Shaping a nanobody against a bacterial Sua5/YciO/YrdC/YwlC family protein

The starting design is a nanobody that sits against two helices and the neighbouring loops of its target, a bacterial protein of the Sua5/YciO/YrdC/YwlC family. All structures and changes in binding described here are computed, not measured.

Target sequence: MHTVLLAQTDTTVGFLSQDARKLALIKERPDNKPFIQSFDSLQRYSEMGGRVPQKFKNRVRRSKAKTFVINNRSIRIVSSGEHHHLLKQYGWLYSTSANAKGCAFERGFAQSQADIVVEDSRGLYEGKPSSIYRLNAKQIKRLR

Starting nanobody: EVQLVESGGGLVQAGGSLRLSCVASGITIENRNIAWYRQPPGNERDWVATINKRAPVPADSVKGRFTVSRDNAKNTLYLQMNSLEPEDTATYYCWDREEGIWGQGTLVTVSS

Structure prediction before any mutation:
């Protein structure tokens, strides 16, 4: 059984786990909507078979609060900061916002669903969502 | 095979109390994350309260009125509902986080 974490990410308070099915159950989410996969480094993504064209590696490595869609997978590289320290313990985690379906963040619900609550000096709060970009061999294009 | 069976629903007047039961089989409820949800007529399902390895956690809307507990010897989860209001009218379900299993539900009707 994979652990469900509650933690402040580099964008918003989230549920995190290597178990995507468990996150989907908590979120009451359709099975065809993948979760963002966050990595502690670009090297980790590459070791797991991910590919980023050489010309874009520095942009991805240096990105802050950006989600890249690569081959229909939503990924994020978190190379520094408090969230990086958590990710480094696991290498990578799926992530989603820590709220019930159709609801804003409520600490009671979020704590009730997590096995472990990770709270650093930032606390737990709803933040601004990441920017989203499509990345392929030729370009990085902002989607929102 | 995991099954959850709710019981104890019924008709009750506003201000009254009810105790719901959720009997589990195929799992041991000790230290397990199990929640109560409710679905008011014509509305989406709402979280009510959870019991897990730590302390029970009620939703803000029922805090102080509802208490969730478990009896490990009977493998049963309880929801004690006090000071019931017409807005508490709903079908109440228990839900196991680990398997994603719902019970069949038990109807609570609070009359004014």
């Amino acid at each position: 059984m994979h652990t469900v974490l509650l933690a402040q990410t580099d964008t918003t308070v989230g549920f995190l786990s290597q178990d995507a099915r468990k996150l989907a159950l908590i979120k009451e989410r359709p099975d065809n909507k993948p979760f963002i996969q966050s990595f502690d480094s670009l090297q980790r993504y590459s070791e797991m078979g991910g590919r980023v064209p050489q010309k874009f590696k520095n942009r991805v490595r240096r990105s802050k609060a950006k989600t890249f869609v690569i081959n229909n997978r939503s990924i994020r590289i978190v190379s520094s900061g408090e969230h990086h320290h958590l990710l480094k313990q696991y290498g990578w985690l799926y992530s989603t916002s820590a709220n019930a379906k159709g609801c804003a963040f409520e600490r009671g619900f979020a704590q009730s669903q997590a096995d472990i609550v990770v709270e650093d000096s930032r606390g737990l709060y709803e933040g601004k969502p990441s920017s989203i970009y499509r990345l392929n061999a030729k370009q990085i294009k902002r989607l929102r | 095979e995991v099954q959850l069976v709710e019981s104890g629903g019924g008709l009750v007047q506003a201000g009254g109390s009810l105790r719901l039961s959720c009997v589990a089989s195929g799992i041991t409820i000790e230290n397990r994350n199990i929640a109560w949800y409710r679905q008011p007529p014509g509305n989406e399902r709402d979280w009510v309260a959870t019991i897990n390895k730590r302390a029970p956690v009620p939703a803000d809307s029922v805090k102080g009125r509802f208490t969730v507990s478990r009896d490990n010897a009977k493998n049963t989860l309880y929801l004690q509902m006090n000071s019931l209001e017409p807005e508490d009218t709903a079908t109440y379900y228990c839900w196991d986080r680990e398997e994603g299993i719902w019970g069949q539900g038990t109807l609570v009707t609070v009359s004014s």

Numbering runs sequentially along each chain and follows no antibody scheme. The binder's CDR1, CDR2 and framework W47 meet the target helix spanning G108 to Q113 and the loop after it. Binder CDR3 reaches across to the helix bearing target R21, K22, L25 and I26. Each trial mutates the parent sequence, meaning the best design up to that point, and is judged against it.

Trial 1. Is V57L together with R97K a gain-of-affinity change?

Prediction: No, it greatly reduces affinity. In the parent, binder V57 in CDR2 rests against target G108 and S112. Binder R97 in CDR3 lies against target I26, hydrogen-bonds to the Q113 backbone and forms a salt bridge with D115. The variant cannot be placed reliably on the target, and this trial alone cannot say which mutation is responsible.

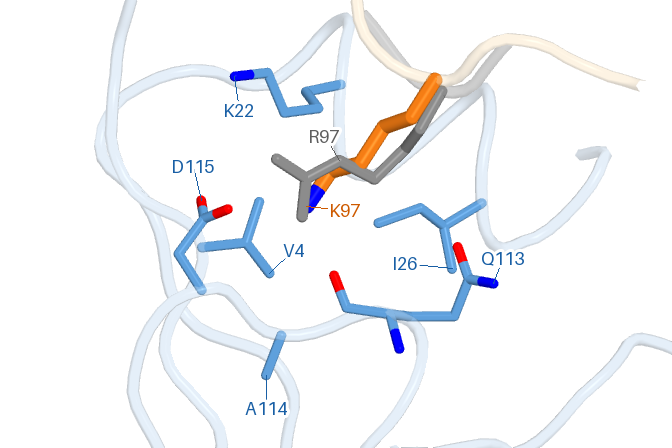
R97K is overlaid on the parent's pose near target I26, Q113 and D115, with the old side chain gray, the new one orange and target residues blue. Only one of the repeated predictions is pictured each time, with dashes for its possible hydrogen bonds; only those that persist from model to model count as bonds in the text.

Trial 2. What does R97K alone do to complex formation?

Prediction: Complex formation is strongly disfavoured. Again no dependable binding pose emerges, so R97K is enough to account for the previous result. Lysine keeps the positive charge but lacks arginine's broad guanidinium group, which probably lets the binder engage the target's Q113 backbone and D115 at once.

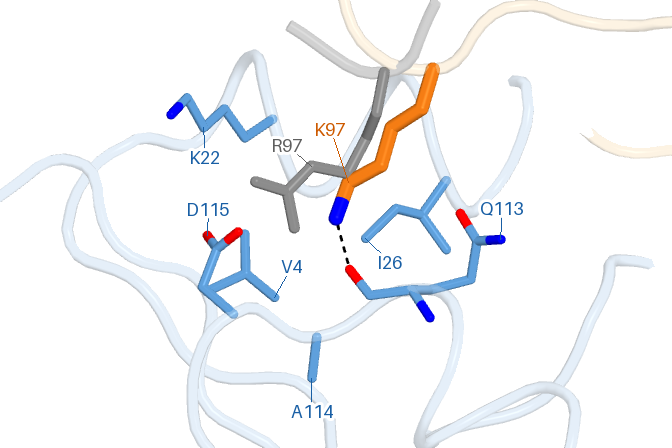
R97K is shown with target K22, I26, Q113 and D115.

Trial 3. Would you expect N52T to destabilise the complex?

Prediction: Yes, the complex is likely destabilised. Binder N52 in CDR2 hydrogen-bonds to the backbone of target S112, whereas threonine merely leans on that residue. Nearby, binder R54 loses its hydrogen bonds to the backbone of target Q111, A114 and D115. The asparagine may therefore help hold its own loop in position.

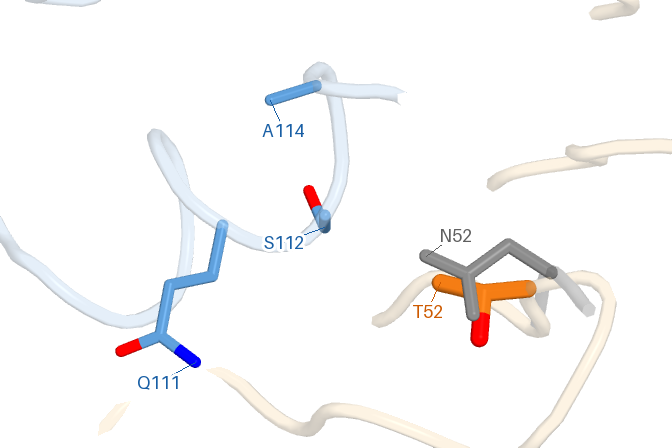
N52T is shown with target Q111, S112 and A114.

Trial 4. Does N33Q make this a better or a worse binder?

Prediction: A much worse binder. Binder N33 in CDR1 also hydrogen-bonds to the target S112 backbone. Glutamine offers the same amide on a longer arm, yet the model finds no convincing way to seat the variant. The extra length may be hard to accommodate here.

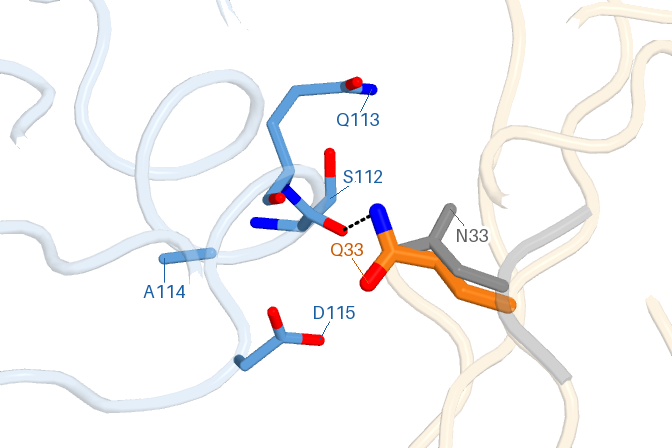
N33Q is shown with target S112, Q113, A114 and D115.

Trial 5. Does R97G raise, lower or preserve binding?

Prediction: It lowers it sharply. Glycine removes the side chain that touches target I26 and pairs with D115, and the binder's placement becomes uncertain. Together with the lysine result, this points to R97 as an anchor.

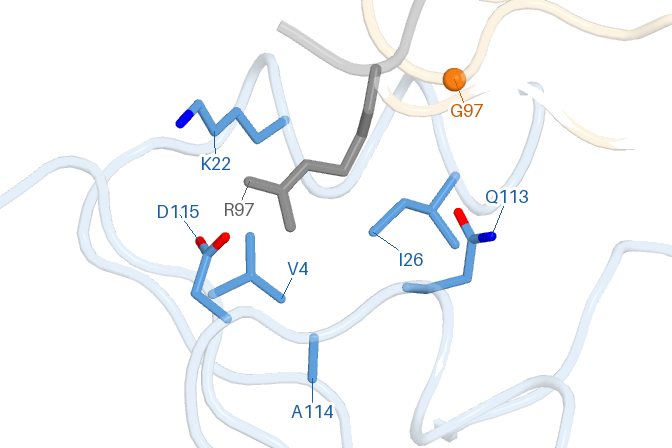
R97G is shown with target V4, I26, Q113 and D115.

Trial 6. Is A55G a gain-of-affinity substitution?

Prediction: Yes, affinity improves, and A55G joins the parent sequence. Neither residue at this CDR2 position makes lasting contact with the target, and binder E98 even loses its backbone hydrogen bond to target R21. The contacts do not explain the gain, though glycine may let the loop bend more comfortably beside binder R54.

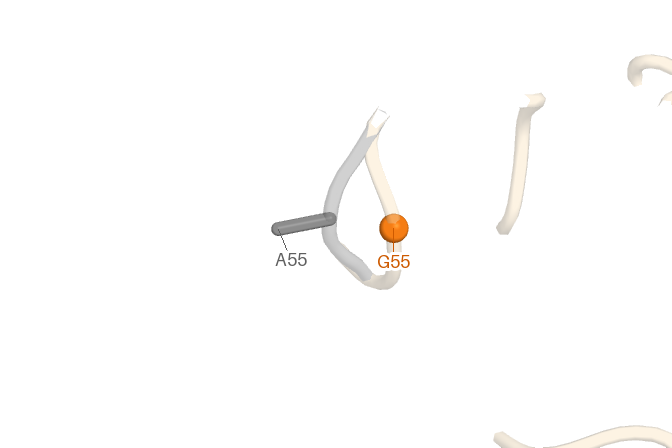
A55G is shown with no target residue close enough to draw.

Trial 7. How does I34M affect complex formation?

Prediction: Complex formation is disfavoured. This CDR1 position has no sustained target contact as either isoleucine or methionine, so the interface offers no explanation. The branched isoleucine may better support the nanobody's own fold.

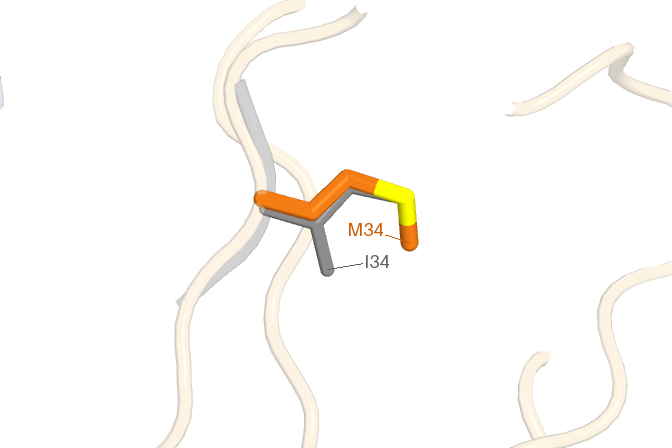
I34M is shown with no target residue near enough to appear.

Trial 8. Would you expect V57W to destabilise the complex?

Prediction: No, the complex is likely stabilised, and V57W is carried forward. Valine touches target G108 and S112, while tryptophan lies against Q111 and S112. Binder N52 and R54 gain hydrogen bonds to target Q111, and binder D60 settles against E106. Hydrogen bonds from binder T50 to target S112 and from R54 to the D115 backbone are lost. The broad ring plausibly covers this helix face better than valine can.

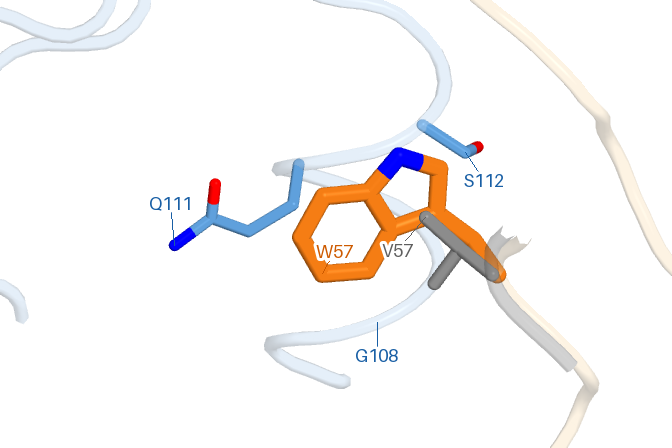
V57W is shown with target G108, Q111 and S112.

Trial 9. Do W57V and E99D together make a better or a worse binder?

Prediction: A worse binder. Restoring valine reverses the contact changes that came with tryptophan. In CDR3, binder E99 only grazes target R21, while D99 forms a backbone hydrogen bond with it. Given the previous trial, losing the ring is the likely cost, and the effect of E99D alone is unknown.

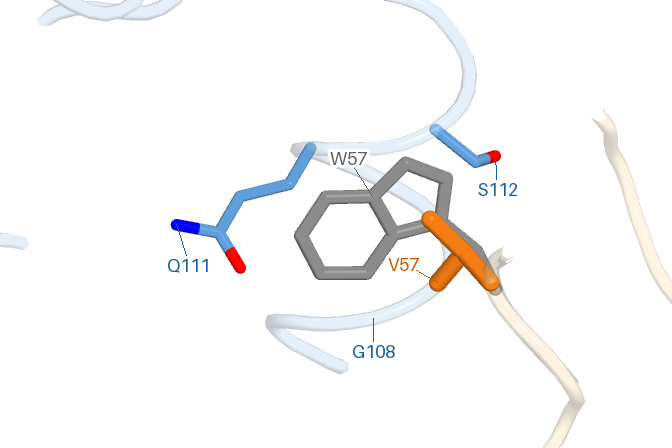
W57V is shown with target G108, Q111 and S112.

Trial 10. Does N33R raise, lower or preserve binding?

Prediction: It lowers it greatly. Arginine keeps the hydrogen bond to the target S112 backbone, adds one to the A114 backbone, touches Q113 and forms a salt bridge with D115. However, binder N52 and R54 lose hydrogen bonds to target Q111, and binder R97 shifts from target I26 to V4. The long side chain may crowd its neighbours and compete with R97 for D115. More contacts at one position need not make a better interface.

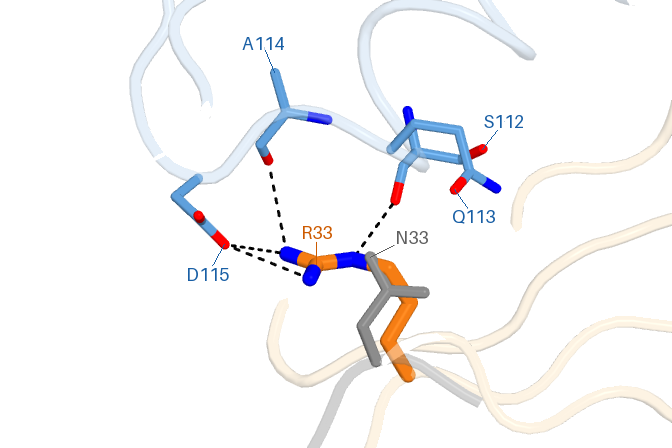
N33R is shown with target S112, Q113, A114 and D115.

Trial 11. Is N33I together with W57V a gain-of-affinity change?

Prediction: No, affinity is about unchanged, and the parent sequence stays. Binder I33 gives up the hydrogen bond and only brushes target S112 through D115. Valine again shifts contact from target Q111 to G108, while binder T50 gains hydrogen bonds to S112 and Q113. Since valine fares worse than tryptophan in trial 8, breaking even suggests that isoleucine compensates.

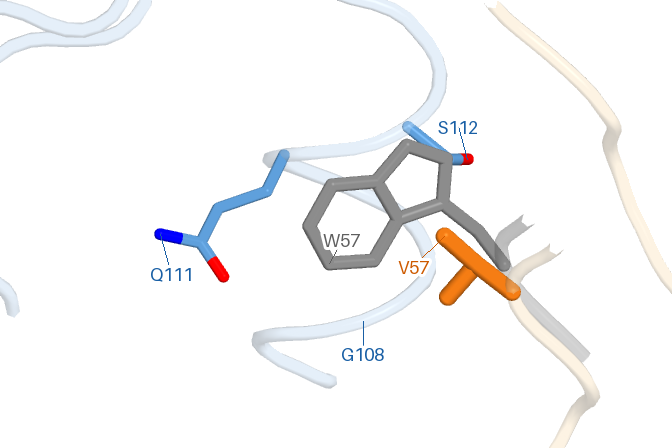
The W57V mutation of this pair is shown with target G108, Q111 and S112.

Trial 12. What do R54L and A59N together do to complex formation?

Prediction: Complex formation is strongly disfavoured. Binder R54 hydrogen-bonds to target Q111 and the A114 backbone, which leucine's side chain cannot do, and L54 loses touch with the target. Also in CDR2, N59 lacks alanine's faint contact with target E106, and neighbouring binder D60 loses its hold on that residue. Either mutation could contribute.

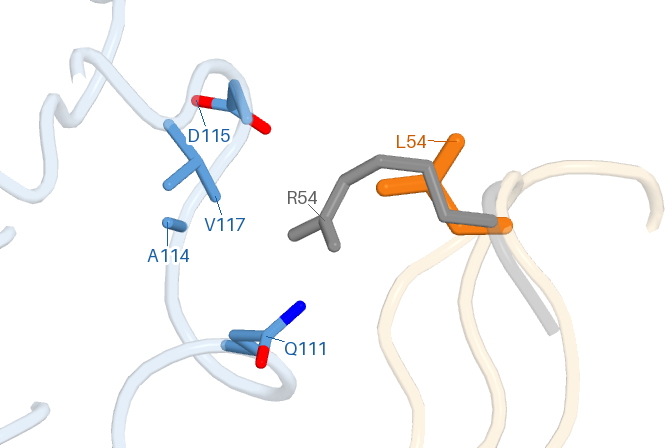
R54L is shown with target Q111, A114, D115 and V117.

Trial 13. Would you expect R54T with W57Q to destabilise the complex?

Prediction: Yes, the complex is likely much less stable. Binder T54 is polar but apparently too short to reach the target, and Q57 touches only target S112. Hydrogen bonds from binder N52 to target Q111 and from D60 to E106 disappear too. The mutations cannot be separated, although both trials that replace R54 suggest its reach matters.

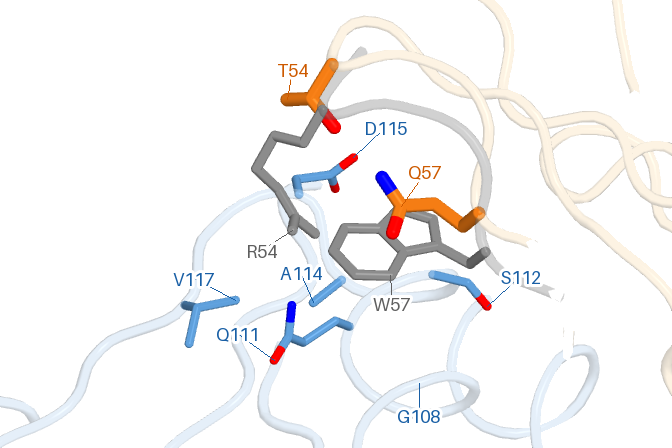
R54T and W57Q are shown with target G108, Q111, S112, A114 and D115.

Trial 14. Do N33I and T50S together make a better or a worse binder?

Prediction: A better binder, and both mutations enter the parent sequence. Binder I33 trades asparagine's hydrogen bond for close contact with target Q113. In CDR2, T50 simply rests on target S112, whereas S50 hydrogen-bonds to S112 and Q113. Binder R54 exchanges a bond to target Q111 for one to the D115 backbone, and W57 now also covers G108. The smaller serine may make room for isoleucine, but neither mutation is tested alone.

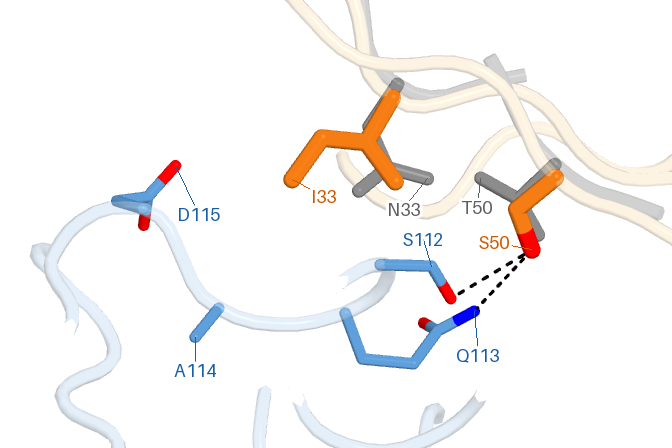
N33I and T50S are shown with target S112, Q113, A114 and D115.

Trial 15. Does R97W with E99Y raise, lower or preserve binding?

Prediction: It lowers it severely. In the parent, binder R97 contacts target V4, I26, Q113 and D115, and binder E99 makes a backbone hydrogen bond with R21. With both turned aromatic, no trustworthy pose is found. Tryptophan cannot form the salt bridge, which fits the earlier R97 results, though E99Y may also contribute.

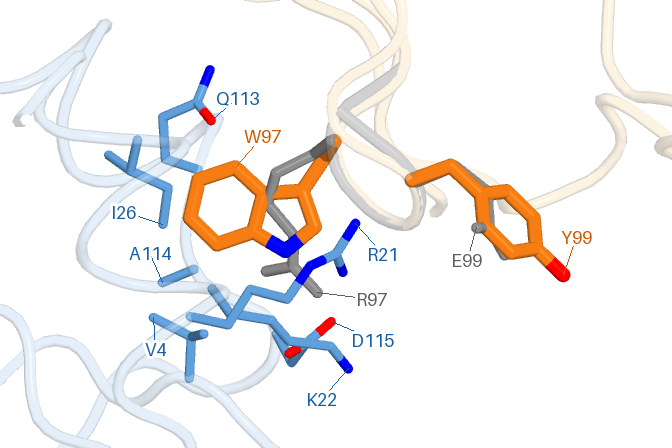
R97W and E99Y are overlaid on the parent's pose near target V4, R21, K22, I26, Q113 and D115.

The best design overall comes from trial 14 and carries N33I, T50S, A55G and V57W. It is predicted to bind far better than the start, with a confidently modelled interface.

Final nanobody: EVQLVESGGGLVQAGGSLRLSCVASGITIENRIIAWYRQPPGNERDWVASINKRGPWPADSVKGRFTVSRDNAKNTLYLQMNSLEPEDTATYYCWDREEGIWGQGTLVTVSS

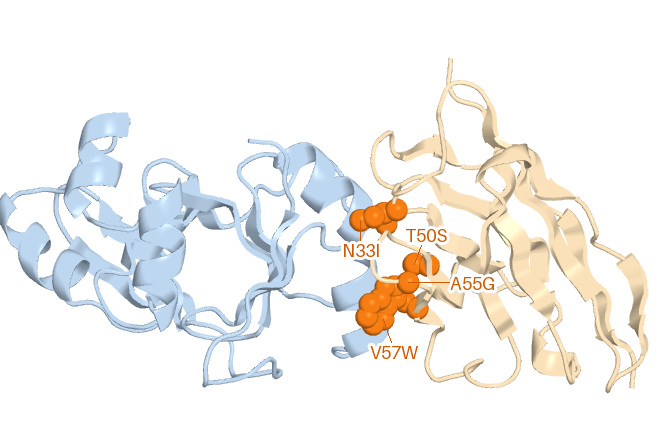
The final complex shows the target in pale blue, the binder in pale orange and the side chains changed from the start as orange spheres.

What does this target want from a binder? The predictions favour arginine at binder position 97, spanning target V4, I26, Q113 and D115. They favour N52 and probably R54 as hydrogen-bond donors to the target backbone between Q111 and D115, with a broad aromatic at 57 covering the helix. Compact, nonpolar I33 paired with a small hydroxyl at 50 suits target S112 and Q113, and glycine is preferred at 55. Binder W47, D60, W95 and E98 complete the interface but are never varied. The predictions argue against replacing R97, even with lysine, against long side chains at 33, and against threonine at 52 or methionine at 34.